Nanobody substitutions against an asterid DWNN domain-containing protein

The target is a DWNN domain-containing protein from asterid plants, possibly represented here by a single domain.

Target sequence: MSIRFKFRSSVNFDTIEIDGGNPSISVSQLRSKILQQNNLKGVCHKDFDLVFFDHLTGQEYDDEEFRIPSGSSVIIKRVPAEPVPSPM

Starting binder, a 120-residue nanobody: EVQLVESGGGLVQAGGSLRLSCAASGFISGFTLITWYRQAPGKEREWVAAILIYGELVYADSVKGRFTISRDNSKNTVYLQMNSLKPEDTAVYYCNVQILRPGSRPRQYWGQGTQVTVSS

Here is the predicted structure of the unmutated complex.
């Protein structure tokens, strides 16, 4: 079981396998795997964040706990990182 | 809003059969992933069987050939037929649904679970 993904600027989709043959993967788990696979873990949240969209429906995945179904195609958009929270 | 209610659990001897139902109270439309999970005491919740968003049926290796997932759209209900039950199948069984559709945020729903106990 797998997710197809691409960054919005890319032409072709790549594939990432879902652990344990699971029929779905959470948004948070997919984020971690993509950052690791693309060697981006060190720069995420400093320079940019990742926003995920479902390619078929065009809808944003804005819930980190939502489980993305196997076979989905996901578009990844880099956005400017949110400001570091001020000491409150 | 969708509610999922599992039923059909119970106590059964090894080698026996049970049929679980997951009834949805609410309209389900769009691309859906339907998954049965189970959780035994002291263990992590694990997937068992699923109907993928394009209709493919998939099973965990531990239940292949023994369990069958199916759906009756007219009754808005999903079934898990469990045959040749073993003591290791003892768990609480949950149904889970993801819904993807244009114009709406992705949503997921969990049932409250139904207990299956297989005695040796």
């Amino acid at each position: 079981m797998s997710i197809r993904f691409k960054f919005r600027s890319s032409v072709n989709f790549d594939t990432i396998e879902i652990d344990g043959g699971n029929p779905s993967i959470s948004v948070s788990q997919l984020r971690s795997k993509i950052l690791q696979q693309n060697n981006l873990k060190g720069v995420c949240h400093k320079d940019f964040d990742l926003v995920f969209f479902d390619h078929l429906t065009g809808q944003e995945y804005d819930d980190e706990e939502f489980r993305i179904p196997s076979g989905s195609s996901v578009i990844i958009k880099r956005v400017p990182a949110e400001p570091v929270p001020s000491p409150m | 809003e969708v509610q999922l209610v599992e039923s059909g659990g119970g106590l059964v001897q090894a080698g026996g059969s049970l049929r679980l139902s997951c009834a949805a109270s609410g309209f389900i439309s769009g691309f859906t992933l339907i998954t049965w999970y189970r959780q035994a005491p002291g263990k992590e919740r694990e997937w068992v069987a699923a109907i993928l968003i394009y209709g493919e049926l998939v099973y965990a290796d531990s239940v292949k050939g023994r369990f069958t997932i199916s759906r009756d759209n007219s009754k808005n209900t999903v079934y898990l037929q469990m045959n040749s039950l073993k003591p290791e199948d003892t768990a609480v069984y949950y149904c889970n649904v993801q819904i993807l559709r244009p114009g709406s945020r992705p949503r997921q729903y969990w049932g409250q679970g139904t207990q299956v106990t297989v005695s040796s």

The site consists of target loops and short stretches of strand, including M1, G21 to P23, and much of the segment from L56 to P69. Numbering is sequential along each chain rather than by an antibody scheme. All structures and binding changes here are computed, not measured. Each step makes one or more substitutions in the reference, the best binder so far.

Step 1. T35→I replaces a CDR1 threonine that grazes target P23. With this substitution, the predicted verdict is a large impairment. No reliable complex is modelled, perhaps because the position needs a small or polar side chain.

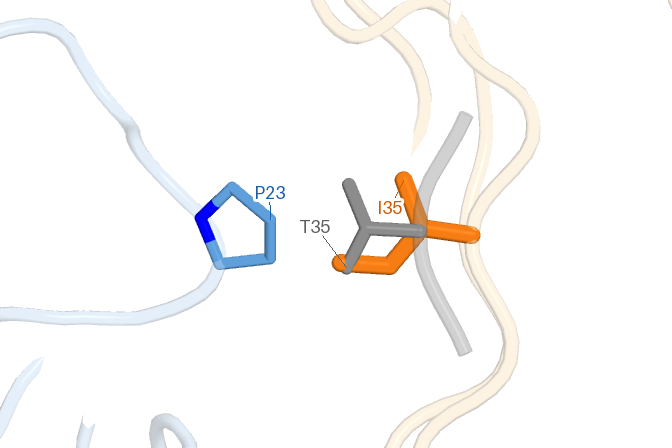
T35→I near target P23, with the old side chain gray, the new one orange and target residues blue. These views use one predicted model apiece and draw its polar contacts as dashes; the text goes by what most predictions agree on, which may be fewer bonds.

Step 2. G103→V changes a CDR3 glycine lying lightly against target Q59. Predicted affinity afterward: greatly reduced. The binder's placement becomes uncertain, possibly because branched valine restricts the loop's backbone.

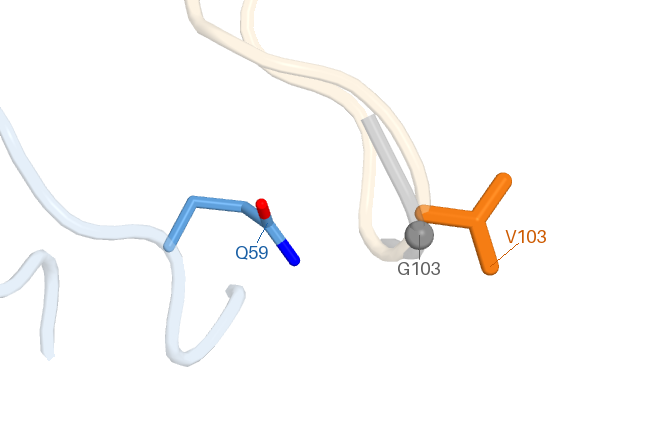
G103→V beside target Q59.

Step 3. Q108→D alters a CDR3 glutamine that hydrogen-bonds to the target's E65 backbone and rests on F66. Computed affinity turns out lower. Aspartate only brushes F66, and is probably too short and lacks the donor for that bond. New hydrogen bonds from binder W47 to target N22 and binder Q98 to the target's R67 backbone do not compensate.

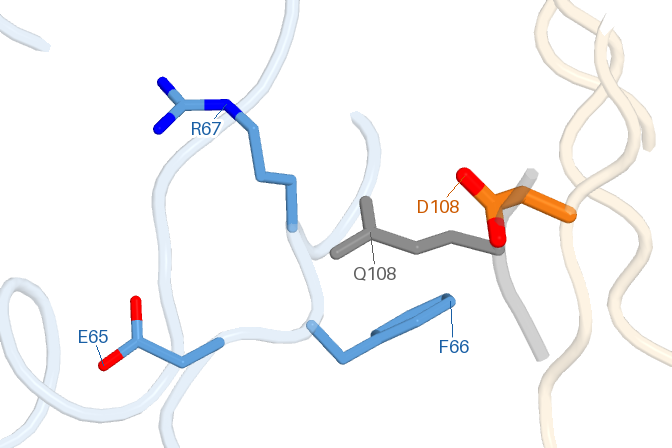
Q108→D with target E65, F66 and R67.

Step 4. L100→K replaces the CDR3 leucine nestled against target Y61, F66 and P69. For predicted binding, this is very harmful. No dependable pose emerges; burying a charge among these rings is likely costly.

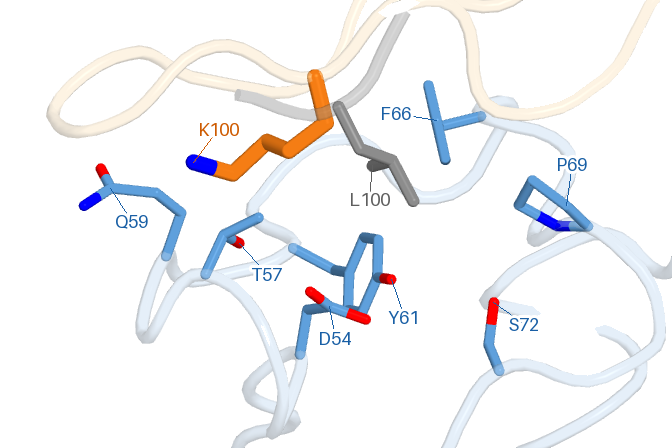
L100→K, overlaid on the reference pose, with target Y61, F66 and P69.

Step 5. P106→L changes a CDR3 proline lying against target Y61 and F66. By the model's reckoning, the variant binds far more weakly than the reference. Its position is unresolved, suggesting that proline's compact, rigid ring helps shape the loop.

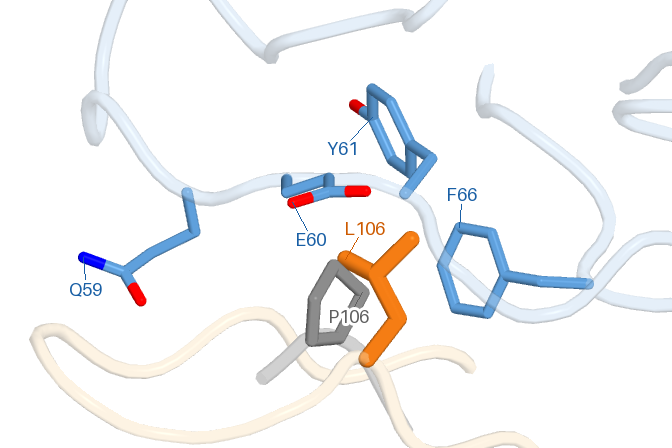
P106→L, overlaid on the reference pose, with target Y61 and F66.

Step 6. L100→F returns to the leucine facing target Y61, F66 and P69. With phenylalanine included, the binder is expected to fall far short of the reference. It has no trustworthy pose, so hydrophobicity alone seems insufficient: the ring may not fit.

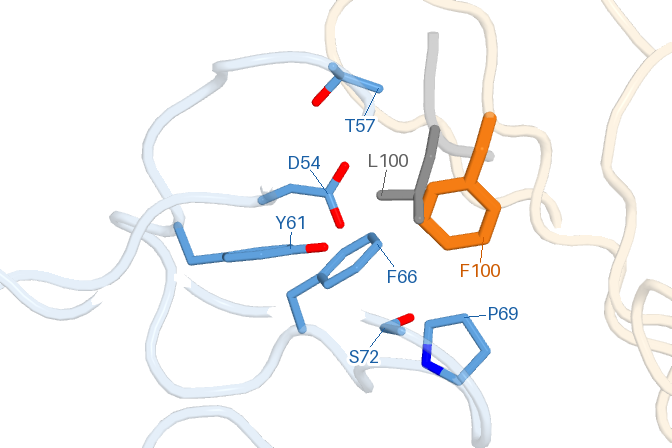
L100→F among target Y61, F66 and P69.

Step 7. F31→R replaces a CDR1 phenylalanine resting on target L56. Here the predicted verdict is improvement. Arginine keeps the L56 contact and adds a salt bridge to target D54, probably gaining because its long stem can pack while its tip pairs with the acid. This variant becomes the reference.

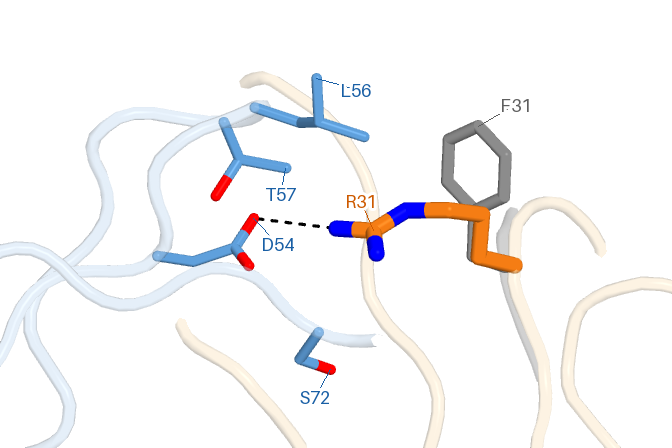
F31→R with target D54 and L56.

Step 8. R105→E changes a CDR3 arginine that leans on target D62 and forms a salt bridge with it. Modelled affinity after the substitution: sharply reduced. No convincing complex forms, plausibly because glutamate is repelled by target D62 and nearby E60.

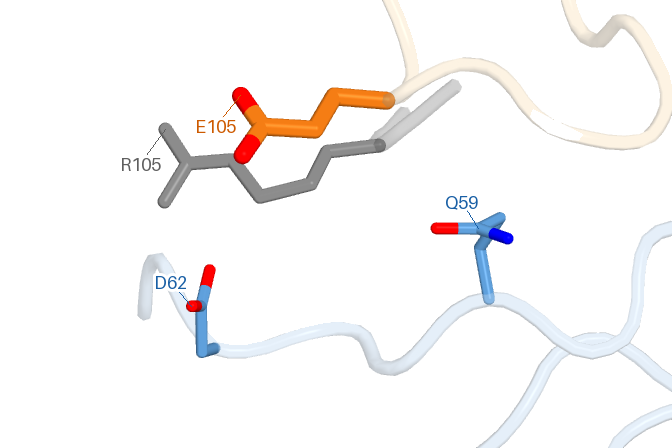
R105→E near target Q59 and D62.

Step 9. L52→H alters a CDR2 leucine touching target M1 and P23. Predicted affinity turns out essentially unchanged. Histidine keeps P23 and hydrogen-bonds to target S70, including its backbone, while both it and binder W47 lose contact with M1. The gains and losses appear to cancel, and leucine stays.

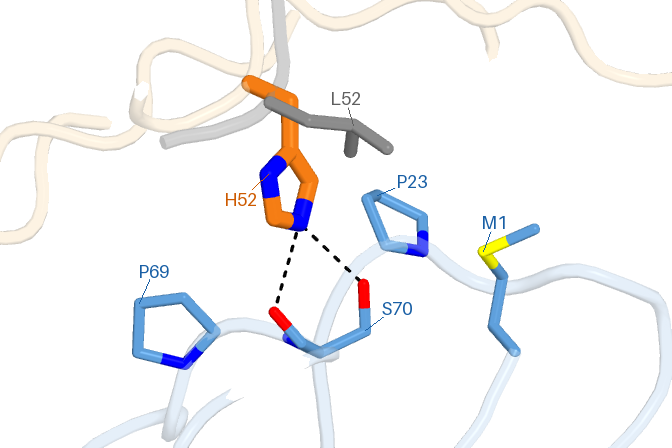
L52→H with target M1, P23 and S70.

Step 10. A50→Y, P102→V and S104→R come together. In CDR2, A50 sits against target P23; in CDR3, P102 rests on target T57 and S104 grazes Q59. For computed binding, the combination is severely harmful. The pose is uncertain; tyrosine may crowd P23, but no substitution is isolated.

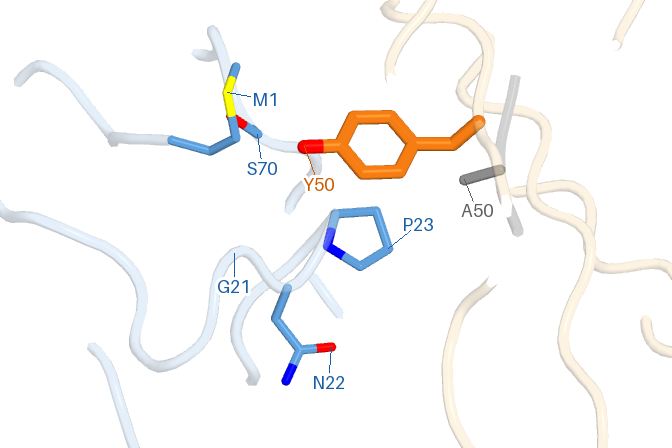
A50→Y near target G21, N22 and P23.

Step 11. R31→F, E56→R and Q98→E are combined. R31 contacts target D54 and L56, CDR2's E56 has no stable partner, and CDR3's Q98 lies against target F66 and R67. The model rates this a weaker binder than the reference. F31 keeps only L56, R56 finds no lasting partner, and E98 retains its packing and adds a hydrogen bond to the R67 backbone. Binder L33 and W47 lose target P23 and M1, respectively. Given step 7, losing the D54 salt bridge probably contributes.

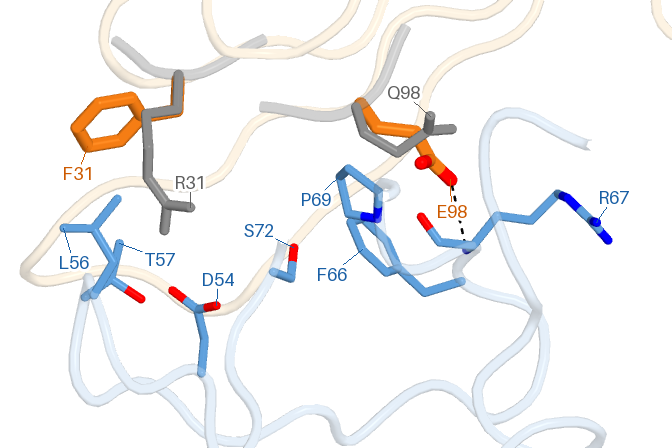
Q98→E and R31→F with target D54, L56, F66 and R67.

Step 12. L100→H again replaces the leucine against target Y61, F66 and P69. With histidine present, the binder is predicted to trail the reference badly. No reliable pose is found, and a polar ring seems ill suited to this hydrophobic patch.

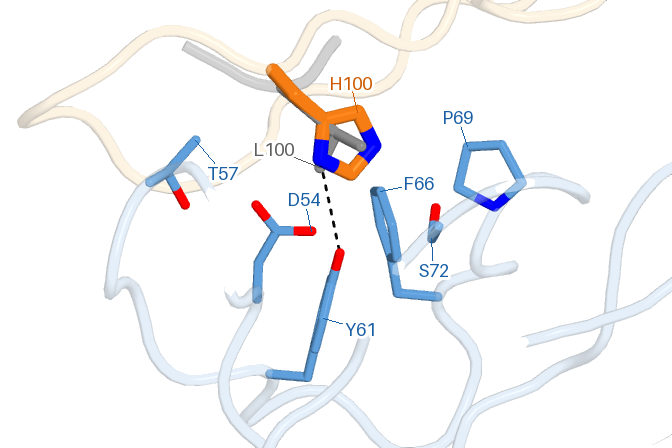
L100→H among target Y61, F66 and P69.

Step 13. L100→I, P102→N and G103→D alter CDR3 together. L100 touches target Y61, F66 and P69, P102 rests on T57, and G103 skims Q59. The computed verdict for the three is improvement. I100 keeps F66 and P69 but leaves Y61, N102 keeps T57 and adds a backbone hydrogen bond to Q59, and D103 still only skims Q59. Replacing proline frees a backbone NH, which may help, but credit cannot be assigned. All three enter the reference.

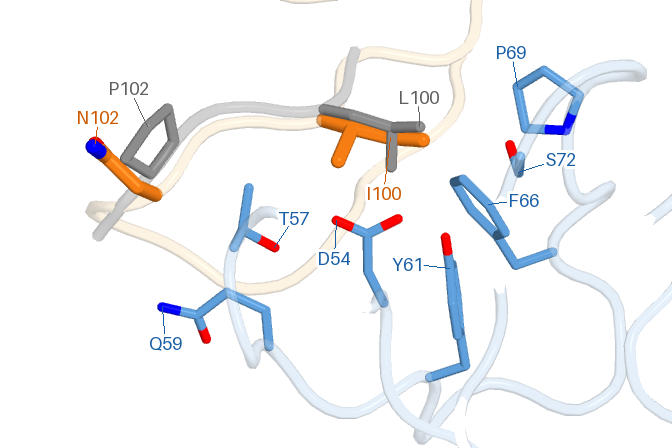
L100→I and P102→N with target T57, Q59, F66 and P69.

Step 14. R105→Y replaces the arginine paired with target D62. Predicted affinity afterward: about the same. Tyrosine lies against target E60 and D62 without a salt bridge, so that bridge appears replaceable. The reference keeps arginine.

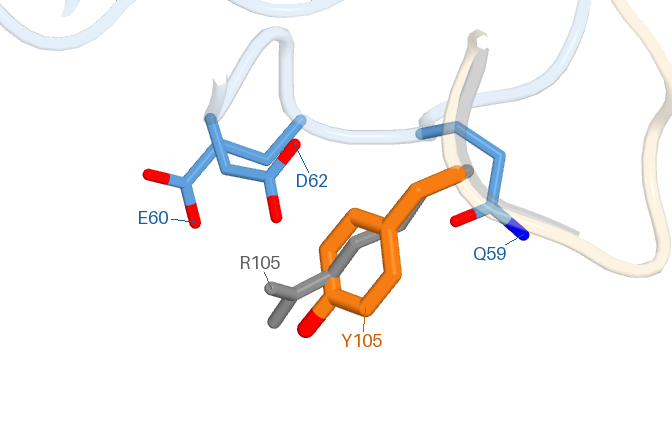
R105→Y with target E60 and D62.

Step 15. N102→S, S104→T and R105→Q come together. N102 contacts target T57 and Q59, S104 grazes Q59, and R105 pairs with D62. Modelled affinity turns out roughly unchanged. S102 and T104 preserve the old contacts, while Q105 merely brushes target Q59, E60 and D62. This suggests that step 8 reflects the added negative charge more than the lost bridge. None is retained.

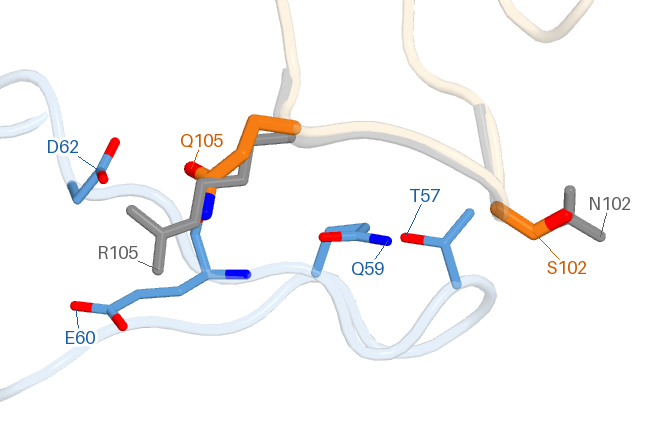
R105→Q and N102→S with target T57, Q59, E60 and D62.

Step 16. N102→S alone changes the asparagine that rests on target T57 and makes a backbone hydrogen bond to Q59. For predicted binding, it is inconsequential. Serine keeps both contacts, as expected if the main chain matters most here. Asparagine stays.

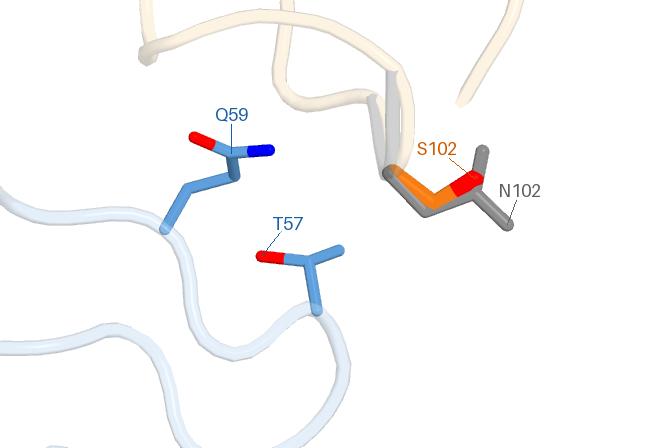
N102→S with target T57 and Q59.

Step 17. L33→N, N102→D and P106→I are combined. CDR1's L33 covers target P23 and P69, N102 contacts T57 and Q59, and P106 lies against Q59, Y61 and F66. By the model's estimate, the variant is a far weaker binder than the reference. Its placement is unresolved. Losing P106 is a suspect after step 5, though either other substitution could contribute.

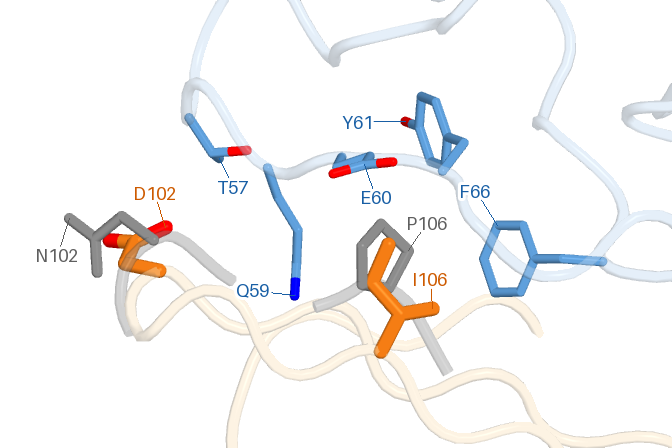
P106→I and N102→D with target T57, Q59, Y61 and F66.

Step 18. Q98→M replaces the glutamine against target F66 and R67. With methionine included, the binder is expected to underperform the reference by a wide margin. No dependable pose results. Glutamate keeps these contacts in step 11, so a polar tip may matter, although the reference's contacts do not explain the loss.

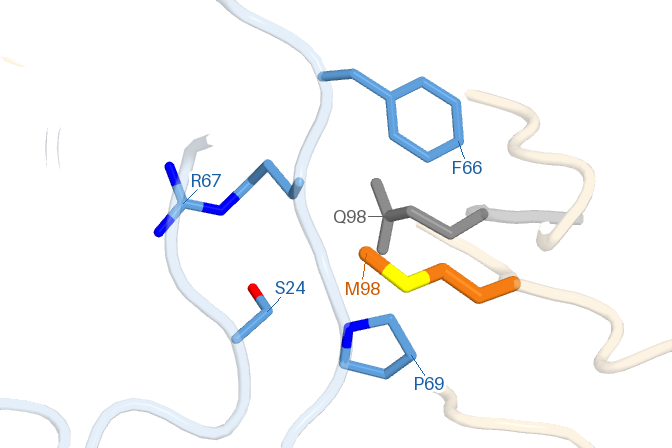
Q98→M with target F66 and R67.

Step 19. I53→K, I100→L and R101→M come together. CDR2's I53 rests on target P69 and G71; in CDR3, I100 touches target F66 and P69, and R101 grazes T57 and Q59. The predicted verdict is a large impairment, with no credible complex. Earlier references accommodate L100, which points toward the other substitutions, such as lysine's charge beside P69, but none is isolated.

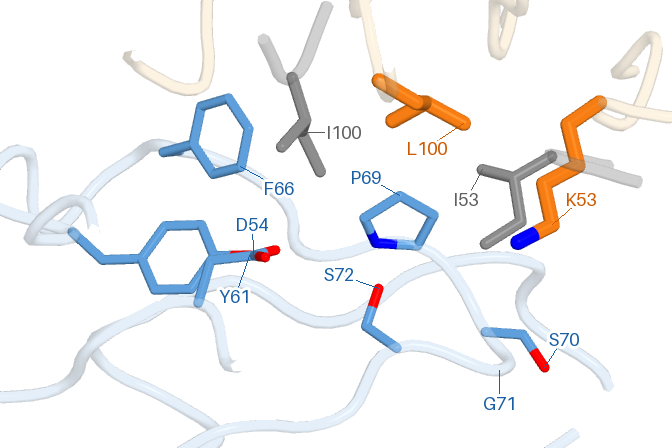
I100→L and I53→K with target F66, P69 and G71.

The best design overall is the reference from step 13, carrying F31→R, L100→I, P102→N and G103→D. It is predicted to bind far better than the start, with a confidently modelled interface.

Final sequence: EVQLVESGGGLVQAGGSLRLSCAASGFISGRTLITWYRQAPGKEREWVAAILIYGELVYADSVKGRFTISRDNSKNTVYLQMNSLKPEDTAVYYCNVQIIRNDSRPRQYWGQGTQVTVSS

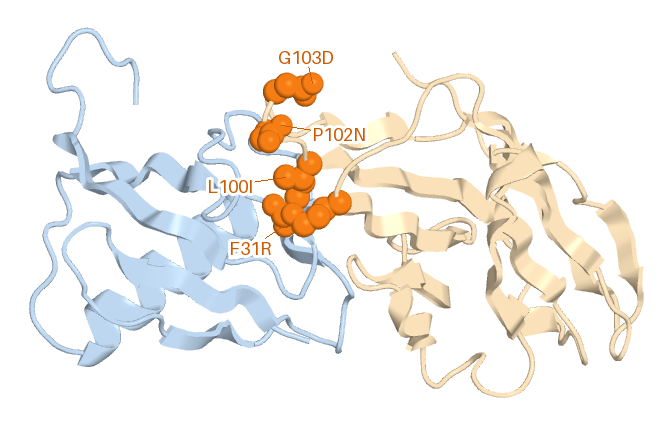
The final complex, with the target pale blue, the binder pale orange and side chains that differ from the start as orange spheres.

The predictions favor a binder that covers the target's Y61, F66 and P69 patch with closely fitting side chains: isoleucine or leucine at 100, proline at 106, and glutamines at 98 and 108, the latter reaching the target backbone. Binder L33, W47, A50, L52 and I53 extend the packing around target P23 and P69, while Y37 hydrogen-bonds to target S24 and R67, though most of these are not tested singly.

Toward the edges, the predictions favor arginine at 31 to pair with target D54, and a small polar residue at 102 whose backbone can bond to target Q59. Position 105 accepts arginine, tyrosine or, in combination, glutamine, and position 52 also accepts histidine. The predictions argue against lysine or aromatic rings at 100, acids at 105 and 108, isoleucine at 35, methionine at 98, valine at 103, and replacing P106 with a larger aliphatic residue.